Editing a minibinder against an immunity protein 45 domain from Prescottella agglutinans

The binder covers a patch of the immunity protein 45 domain-containing protein from Prescottella agglutinans where a largely hydrophobic strand runs between loops and a short helix, with aromatic and charged side chains around it. Nobody has made or assayed any of these binders, so the structures and the effects on binding are all computed.

Target sequence: MWGEAVLLEDYDADLVRGDRLRIVGAPHGADHVELMIAETREPDSGCELWVVGGYKAGLVFQVLPRECRPREGAGLIDIGWLRRNWATWVNPHWLLHQIAVRPWDADEDDDIPHAL

Starting binder, 93 residues: QSTTERLLARAKANAIIFDAMDKIPELGESYKITEEQKETIRESLVIMLGLKDPESVKMFGDYIIVEVNGKEYKSSIKEFLLHGYYLFSNKIQ

Predicted starting complex, target first:
């Protein structure tokens, strides 16, 4: 599931709806934050990051600006923009080598019961 | 204020709020935020609530005080960290 995940520092593709970001090597050892890339209903914004794991699950972690969108393609977040803006727009505590990217892969899930 | 400025203010404050949510259950009454974090929250509230006067939001000890249209709204810092901007935006008309 998260084994062999590529770190955000090294990830080479734009992010799409359903992709997940997980903090690895957390100081407390608890995997308390896993984020999912989601579409947004906020006017003039680009996308949302939802918390999907742990006791914080169900909260909107951040609403990212329209500038986060790739200029081309169907992705929600330009990967270059995200790396440059992670500390400012997402969280200054977590470093890019601490963030694992898991692309959404319908083939690994038998069912996606809360598909949007 | 522009949409981008409001979203950035939200992002800065939310980083503090989410870190606090990890630490408050473990530390309880020992949890404190720094004066720098208090100032970030204060500035973000001014922006997010659309307040023209920066002095409309003040931090006193463990409390946040917001004054709008002659009315005063008060919250503990911990209560704000647990509930976010909803705590004020629902009360201010």
């Amino acid at each position: 599931m998260w084994g062999e995940a590529v770190l955000l520092e090294d990830y080479d593709a734009d992010l799409v709806r359903g992709d997940r970001l997980r903090i690895v090597g957390a100081p407390h050892g608890a995997d308390h934050v896993e984020l999912m890339i989601a579409e947004t209903r906020e006017p003039d914004s680009g996308c949302e990051l939802w918390v999907v794991g742990g006791y914080k699950a169900g909260l909107v972690f951040q609403v990212l600006p329209r500038e986060c969108r790739p200029r081309e393609g169907a992705g929600l977040i330009d990967i270059g923009w995200l790396r440059r803006n992670w500390a400012t727009w997402v969280n200054p505590h977590w470093l890019l080598h601490q963030i694992a990217v898991r692309p959404w892969d319908a083939d690994e899930d038998d069912d996606i019961p809360h598909a949007l | 204020q522009s949409t981008t400025e409001r979203l950035l203010a939200r992002a800065k404050a939310n980083a503090i709020i989410f870190d606090a949510m990890d630490k408050i259950p473990e530390l309880g009454e020992s949890y404190k935020i720094t004066e720098e974090q208090k100032e970030t929250i204060r500035e973000s509230l001014v922006i997010m609530l659309g307040l023209k006067d920066p002095e409309s939001v003040k931090m006193f000890g463990d409390y946040i005080i917001v004054e709008v249209n002659g009315k005063e709204y008060k919250s503990s810092i911990k209560e704000f960290l647990l509930h976010g901007y909803y705590l004020f935006s629902n009360k201010i008309q």

In the starting model, the binder's first helix makes the contacts. Its Thr4, Leu7, Leu8 and Ala11 gather around target Trp89, its Asn14 hydrogen-bonds to the backbone of target Phe61, and its Phe18 lies against target Val51, Lys56, Leu59 and Phe61. Further along, binder Met21 and Asp22 meet target Tyr55 and Lys56. Every edit is in the binder, and each mutant is compared with the template, meaning the best design up to that point.

1. L7V+D19Y+D22Y renders the binder far less potent at binding the target, according to the prediction. In the template, binder Leu7 rests against target Val63, Pro65 and Trp89, Asp19 touches target His93, and Asp22 forms a salt bridge with target Lys56 and hydrogen bonds with His32 and Tyr55. The mutant cannot be placed reliably on the target. Valine is shorter than leucine and less suited to a helix, and tyrosine cannot form a salt bridge, but I can't divide the blame among the edits.

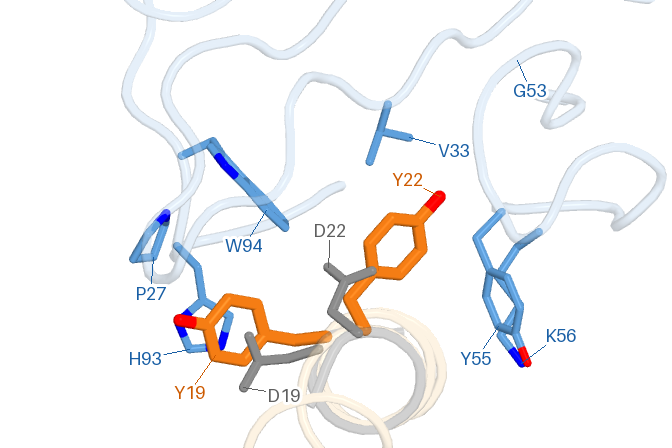
D22Y and D19Y near target Tyr55, Lys56 and His93, with old side chains in gray, new ones in orange and target residues in blue. Dashes in these pictures mark polar contacts in a single prediction; the text goes by what most predictions agree on, which may be fewer bonds.

2. As far as binding the target goes, A11L+M21T is predicted to be highly detrimental. Binder Ala11 sits close against target Trp89, with a backbone hydrogen bond to Gln62, while Met21 reaches target Lys56 and Leu59 and bonds through its backbone to Tyr55. No dependable binding mode emerges for the mutant. Leucine may be too bulky for the space at 11, or threonine too short to replace the flexible methionine.

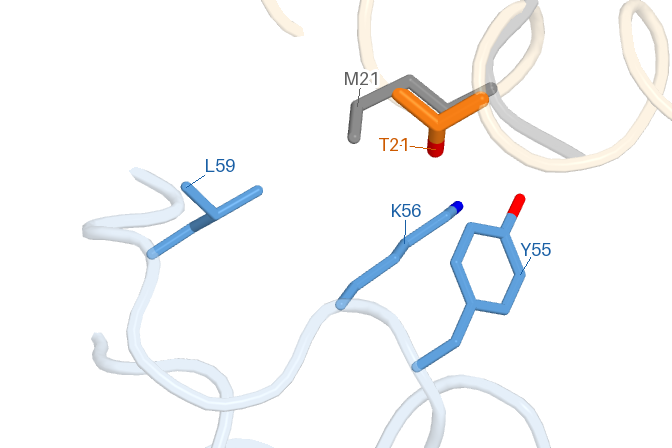
M21T beside target Tyr55, Lys56 and Leu59, with the mutant laid onto the earlier design's pose.

3. L8K greatly weakens predicted binding. Binder Leu8 lies against target Trp89, and with lysine there the position of the whole binder becomes uncertain. One possible reading is that this particular template depends on leucine's nonpolar cover of the indole ring, though there are no trustworthy new contacts to check that against.

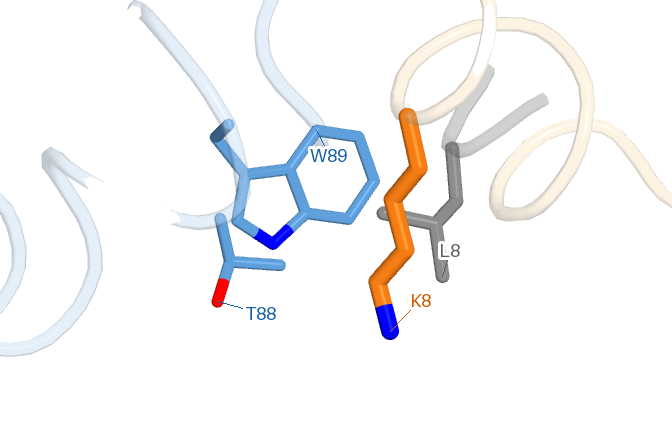
L8K next to target Thr88 and Trp89.

4. The way I see it, L8I+F18E+D22N is a large predicted loss for binding. It alters the Leu8 contact with target Trp89, replaces the Phe18 ring that lies among target Val51, Leu59 and Phe61, and removes the charge that pairs with target Lys56. Again the model settles on no clear arrangement. A carboxylate in a greasy site is my first suspect, since it is costly to strip of water, but the other edits could contribute.

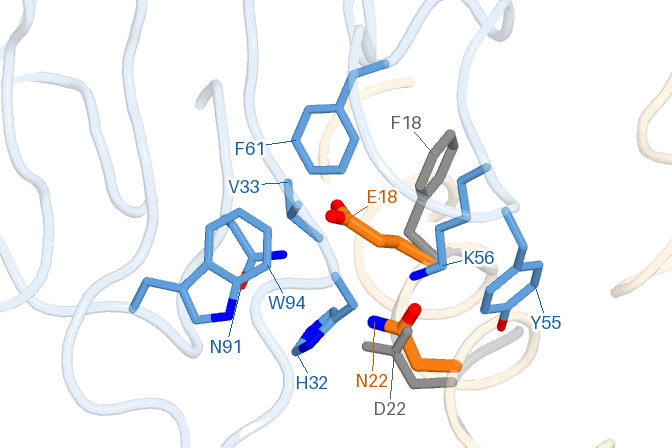
F18E and D22N near target Tyr55, Lys56 and Phe61, with the mutant laid onto the earlier design's pose.

5. Here R10K+F18N lowers computed binding sharply. Binder Arg10 leans on target Val63, and lysine keeps its charge while giving up the flat guanidinium group. Asparagine at 18 is small and polar, a poor substitute for a ring in a hydrophobic patch. The mutant has no convincing fit, and although neither edit is isolated, the result adds to the suspicion that Phe18 is an anchor.

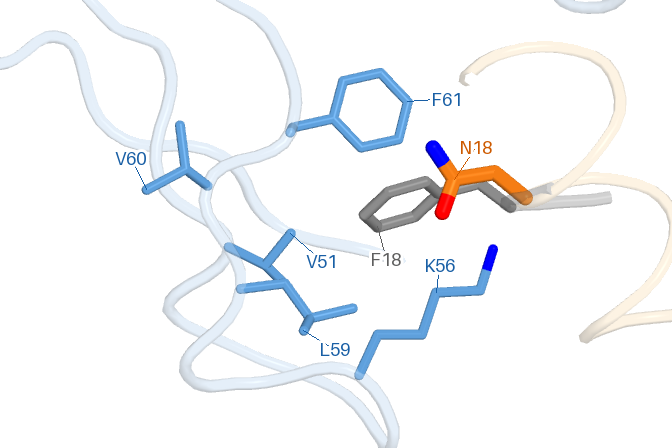
F18N among target Val51, Lys56, Leu59 and Phe61.

6. If D19E is made, the binder is expected to bind the target worse. Binder Asp19 touches target His93, and glutamate carries the same charge one methylene further out. Even this conservative edit leaves the placement in doubt, perhaps because the shorter side chain suits the distance to the histidine. The starting design remains the template.

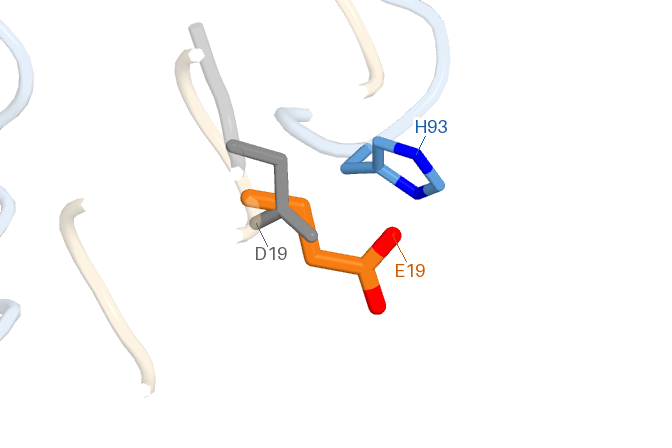
D19E beside target His93.

7. P25K renders the binder much more potent at binding the target in the model. Binder Pro25, toward the end of the first helix, has no lasting contact with the target, whereas Lys25 lies against target Tyr55. Lysine's long methylene chain suits an aromatic face, and removing proline restores a backbone NH that may steady the helix. Either effect could explain the gain. This mutant becomes the template.

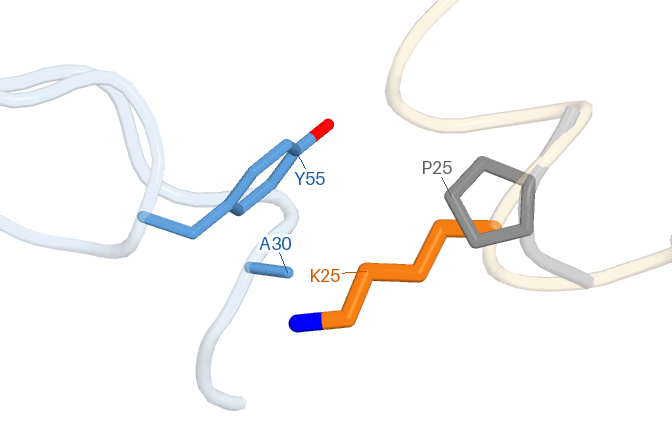
P25K near target Ala30 and Tyr55.

8. For binding the target, L8K+A15V+I33P is predicted to be beneficial. Binder Lys8 keeps the contact that leucine had with target Trp89 and adds Thr88. Val15 extends alanine's contact with target Pro92 to His93, plausibly by filling more space, while loop position 33 stays off the target. L8K did badly alone in mutant 3, so its effect seems to depend on context, whether that means Lys25 or the accompanying edits. All three edits are carried forward, with none individually credited.

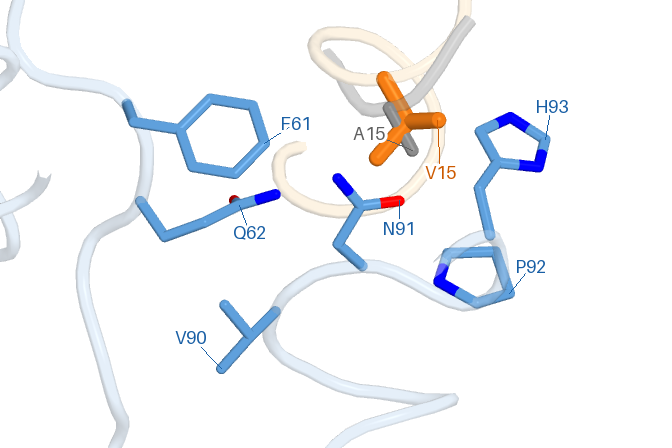
A15V near target Phe61, Pro92 and His93.

9. Y63K+V68I+N90K improves modelled binding. Binder positions 63 and 68 lie in the second strand, out of contact with the target. In the third helix, Asn90 only grazes target Gly58 and Leu59, but Lys90 forms salt bridges with target Glu42 and Glu48, rests against Val60 and makes a backbone-to-backbone hydrogen bond with it. Binder Ile92 also comes in against target Trp50 and Gly58. A long, positive side chain suits this acidic edge, making N90K the likeliest contributor, though it is not tested alone. All three edits join the template.

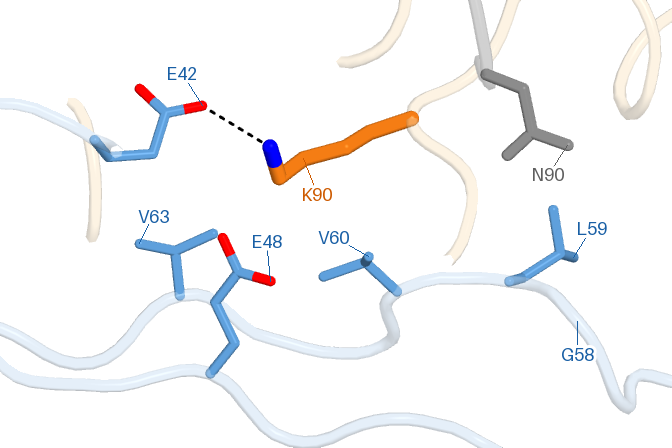
N90K with target Glu42, Glu48, Leu59 and Val60.

10. To my eye, Q37E+S89R is a major loss for predicted binding. Position 37, in the binder's second helix, touches the target neither before nor after. Ser89 merely brushes target Leu59, and Arg89 gains a hydrogen bond to the backbone of target Val60. However, binder Arg10 loses its hydrogen bonds to the backbone of target Val60 and Phe61, along with its contact with Val63. The new bond may not make up for those, but the cause of the rearrangement is unclear.

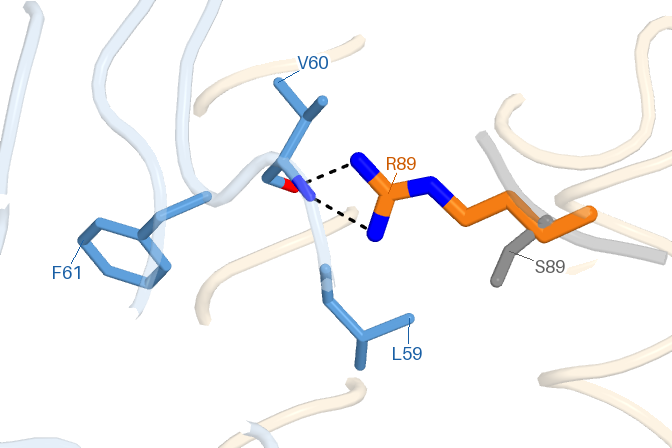
S89R beside target Leu59, Val60 and Phe61.

11. Here D19G+I92S+Q93E lowers predicted binding steeply. Gly19 gives up the template's hydrogen bond from Asp19 to target His93, and glycine also tends to loosen a helix. Ser92 loses isoleucine's contacts with target Trp50 and Gly58, including a backbone hydrogen bond. Terminal position 93 has no persistent contact either way. A new salt bridge between binder Arg6 and target Glu42 apparently cannot offset the losses in both helices.

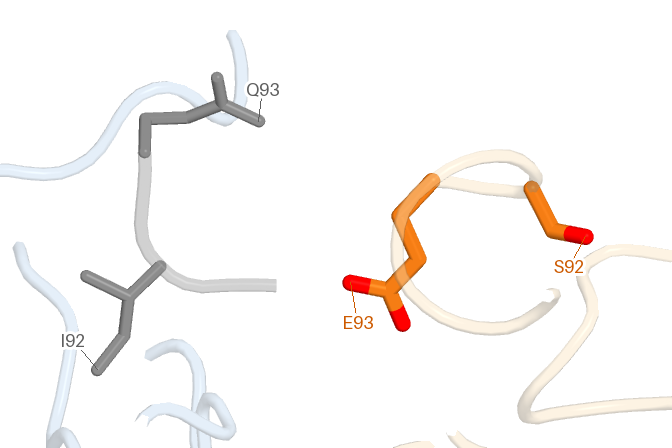
I92S and Q93E, with the old binder laid onto the new pose and no target residue near enough to draw.

12. If H83N is made, the binder should bind the target worse, going by the model. Neither histidine nor asparagine at this third-helix position contacts the target. Yet binder Lys90 loses its salt bridges to target Glu42 and Glu48 and its contact with Val60, while Met21 picks up target Leu59. I infer an indirect effect on how the third helix sits.

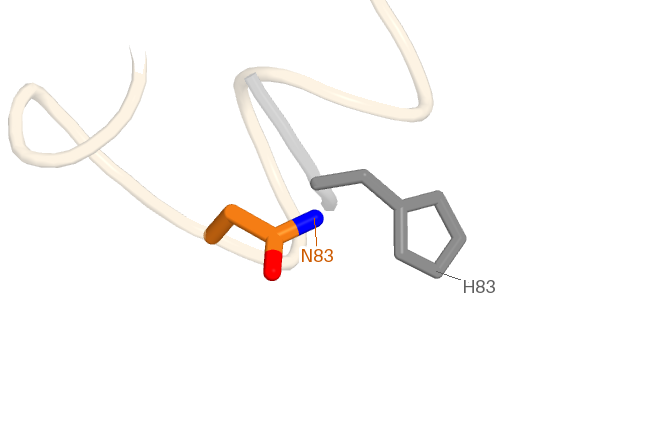
H83N, with the old binder laid onto the new pose and no target residue within drawing range.

13. T40K+I77L+F88L renders the binder less potent in predicted binding. Position 40 is in the second helix and the others are in the third, all off the target before and after. Binder Val15 gains contact with target His93, but Lys90 again lets go of target Glu42, Glu48 and Val60. The edits may shift the binder's internal packing, though the contacts don't say which one matters.

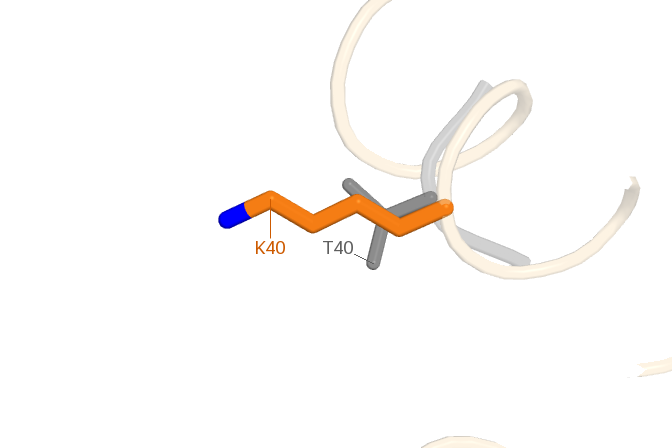
T40K, with no target residue close enough to be drawn.

14. As far as computed binding goes, F88L+S89R is beneficial. Leu88, like the phenylalanine it replaces, stays off the target, while Arg89 turns serine's glancing touch on target Leu59 into a hydrogen bond to the Val60 backbone. Binder Tyr86 now bonds to the backbone of target Ala57, and the Gln93 backbone to target Arg41. Lys90 trades its salt bridges and Val60 contact for target Leu59, so those bridges are evidently dispensable. Each edit appeared earlier in a losing mutant with different partners. Here Arg10 keeps its bonds, and the smaller Leu88 may let the helix settle in a way that accommodates Arg89. Both edits are kept.

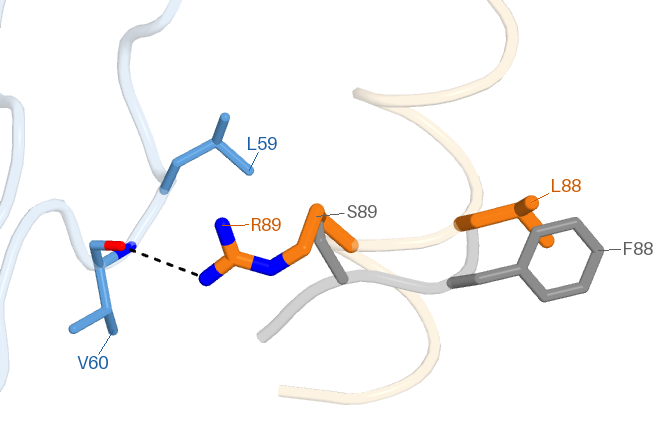
S89R and F88L near target Leu59 and Val60.

15. F18Y+D19M+K90E weakens binding severely in the prediction. Of the binder's Phe18 contacts with target Val51, Lys56, Leu59 and Phe61, Tyr18 retains only Phe61, suggesting that its hydroxyl fits poorly. Met19 touches target His93 without aspartate's hydrogen bond, and Glu90 hardly reaches target Leu59 while bringing negative charge toward an acidic region. Binder Arg89 gains target Leu59, but Leu7, Val15 and Met21 lose target Ser45, Phe61 and Tyr55, respectively. Any of the edits could be responsible.

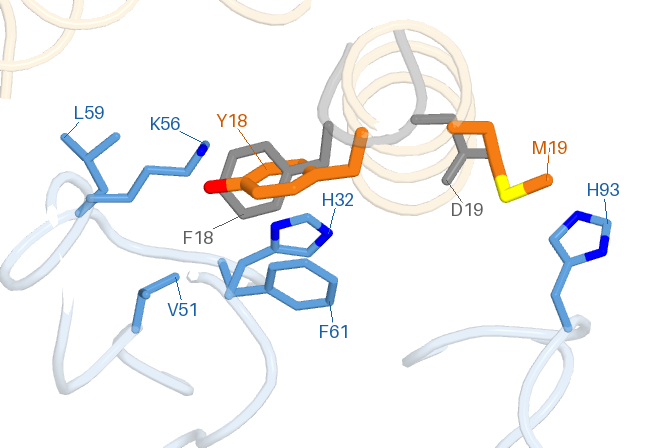
F18Y and D19M near target Val51, Leu59, Phe61 and His93.

16. As I read it, K90Q is a large loss for predicted binding. Binder Lys90 lies against target Leu59, whereas Gln90 holds no contact. Binder Arg10 also loses its hold on target Val60, Phe61 and Val63, as in mutant 10. With no salt bridge at 90 in this template, lysine's value may lie in its reach or in longer-range attraction to the acidic target.

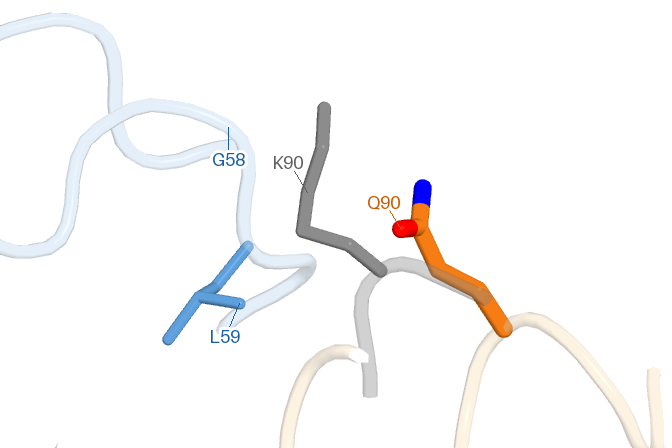
K90Q near target Gly58 and Leu59.

The best design overall is mutant 14, which carries L8K+A15V+P25K+I33P+Y63K+V68I+F88L+S89R+N90K. It is predicted to bind far better than the starting design, and its interface is modelled with confidence.

Final binder: QSTTERLKARAKANVIIFDAMDKIKELGESYKPTEEQKETIRESLVIMLGLKDPESVKMFGDKIIVEINGKEYKSSIKEFLLHGYYLLRKKIQ

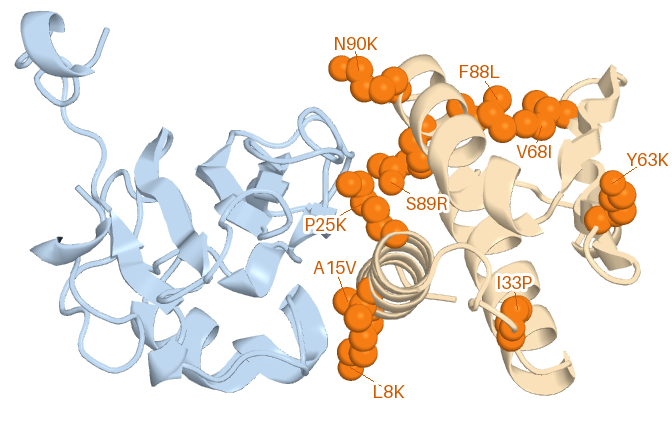
The whole final complex, with the target in pale blue, the binder in pale orange and side chains that differ from the start as orange spheres.

The predictions favor a first helix that covers the target's hydrophobic surface and bonds to its exposed backbone. That means Phe18 against target Val51, Leu59 and Phe61, Leu7 and a small Ala11 by target Trp89, Val15 by target Pro92, and Arg10 and Asn14 bonding to the backbone around target Phe61. They also favor Asp19 for target His93, Asp22 for target Lys56, and long side chains, Met21 and Lys25, along target Tyr55. Lys25 is the clearest single gain, while several other preferences rest on combined edits or on contacts alone.

In the third helix and tail, the models favor Tyr86, Arg89, Lys90 and Gln93 engaging the target from Ala57 to Val60. They argue against polar replacements for Phe18, exchanging Asp19, putting glutamine or glutamate at 90, and anything that dislodges Arg10. Lys8, Leu88 and Arg89 are favored only in the right company, and even residues that never touch the target can shift the predicted interface.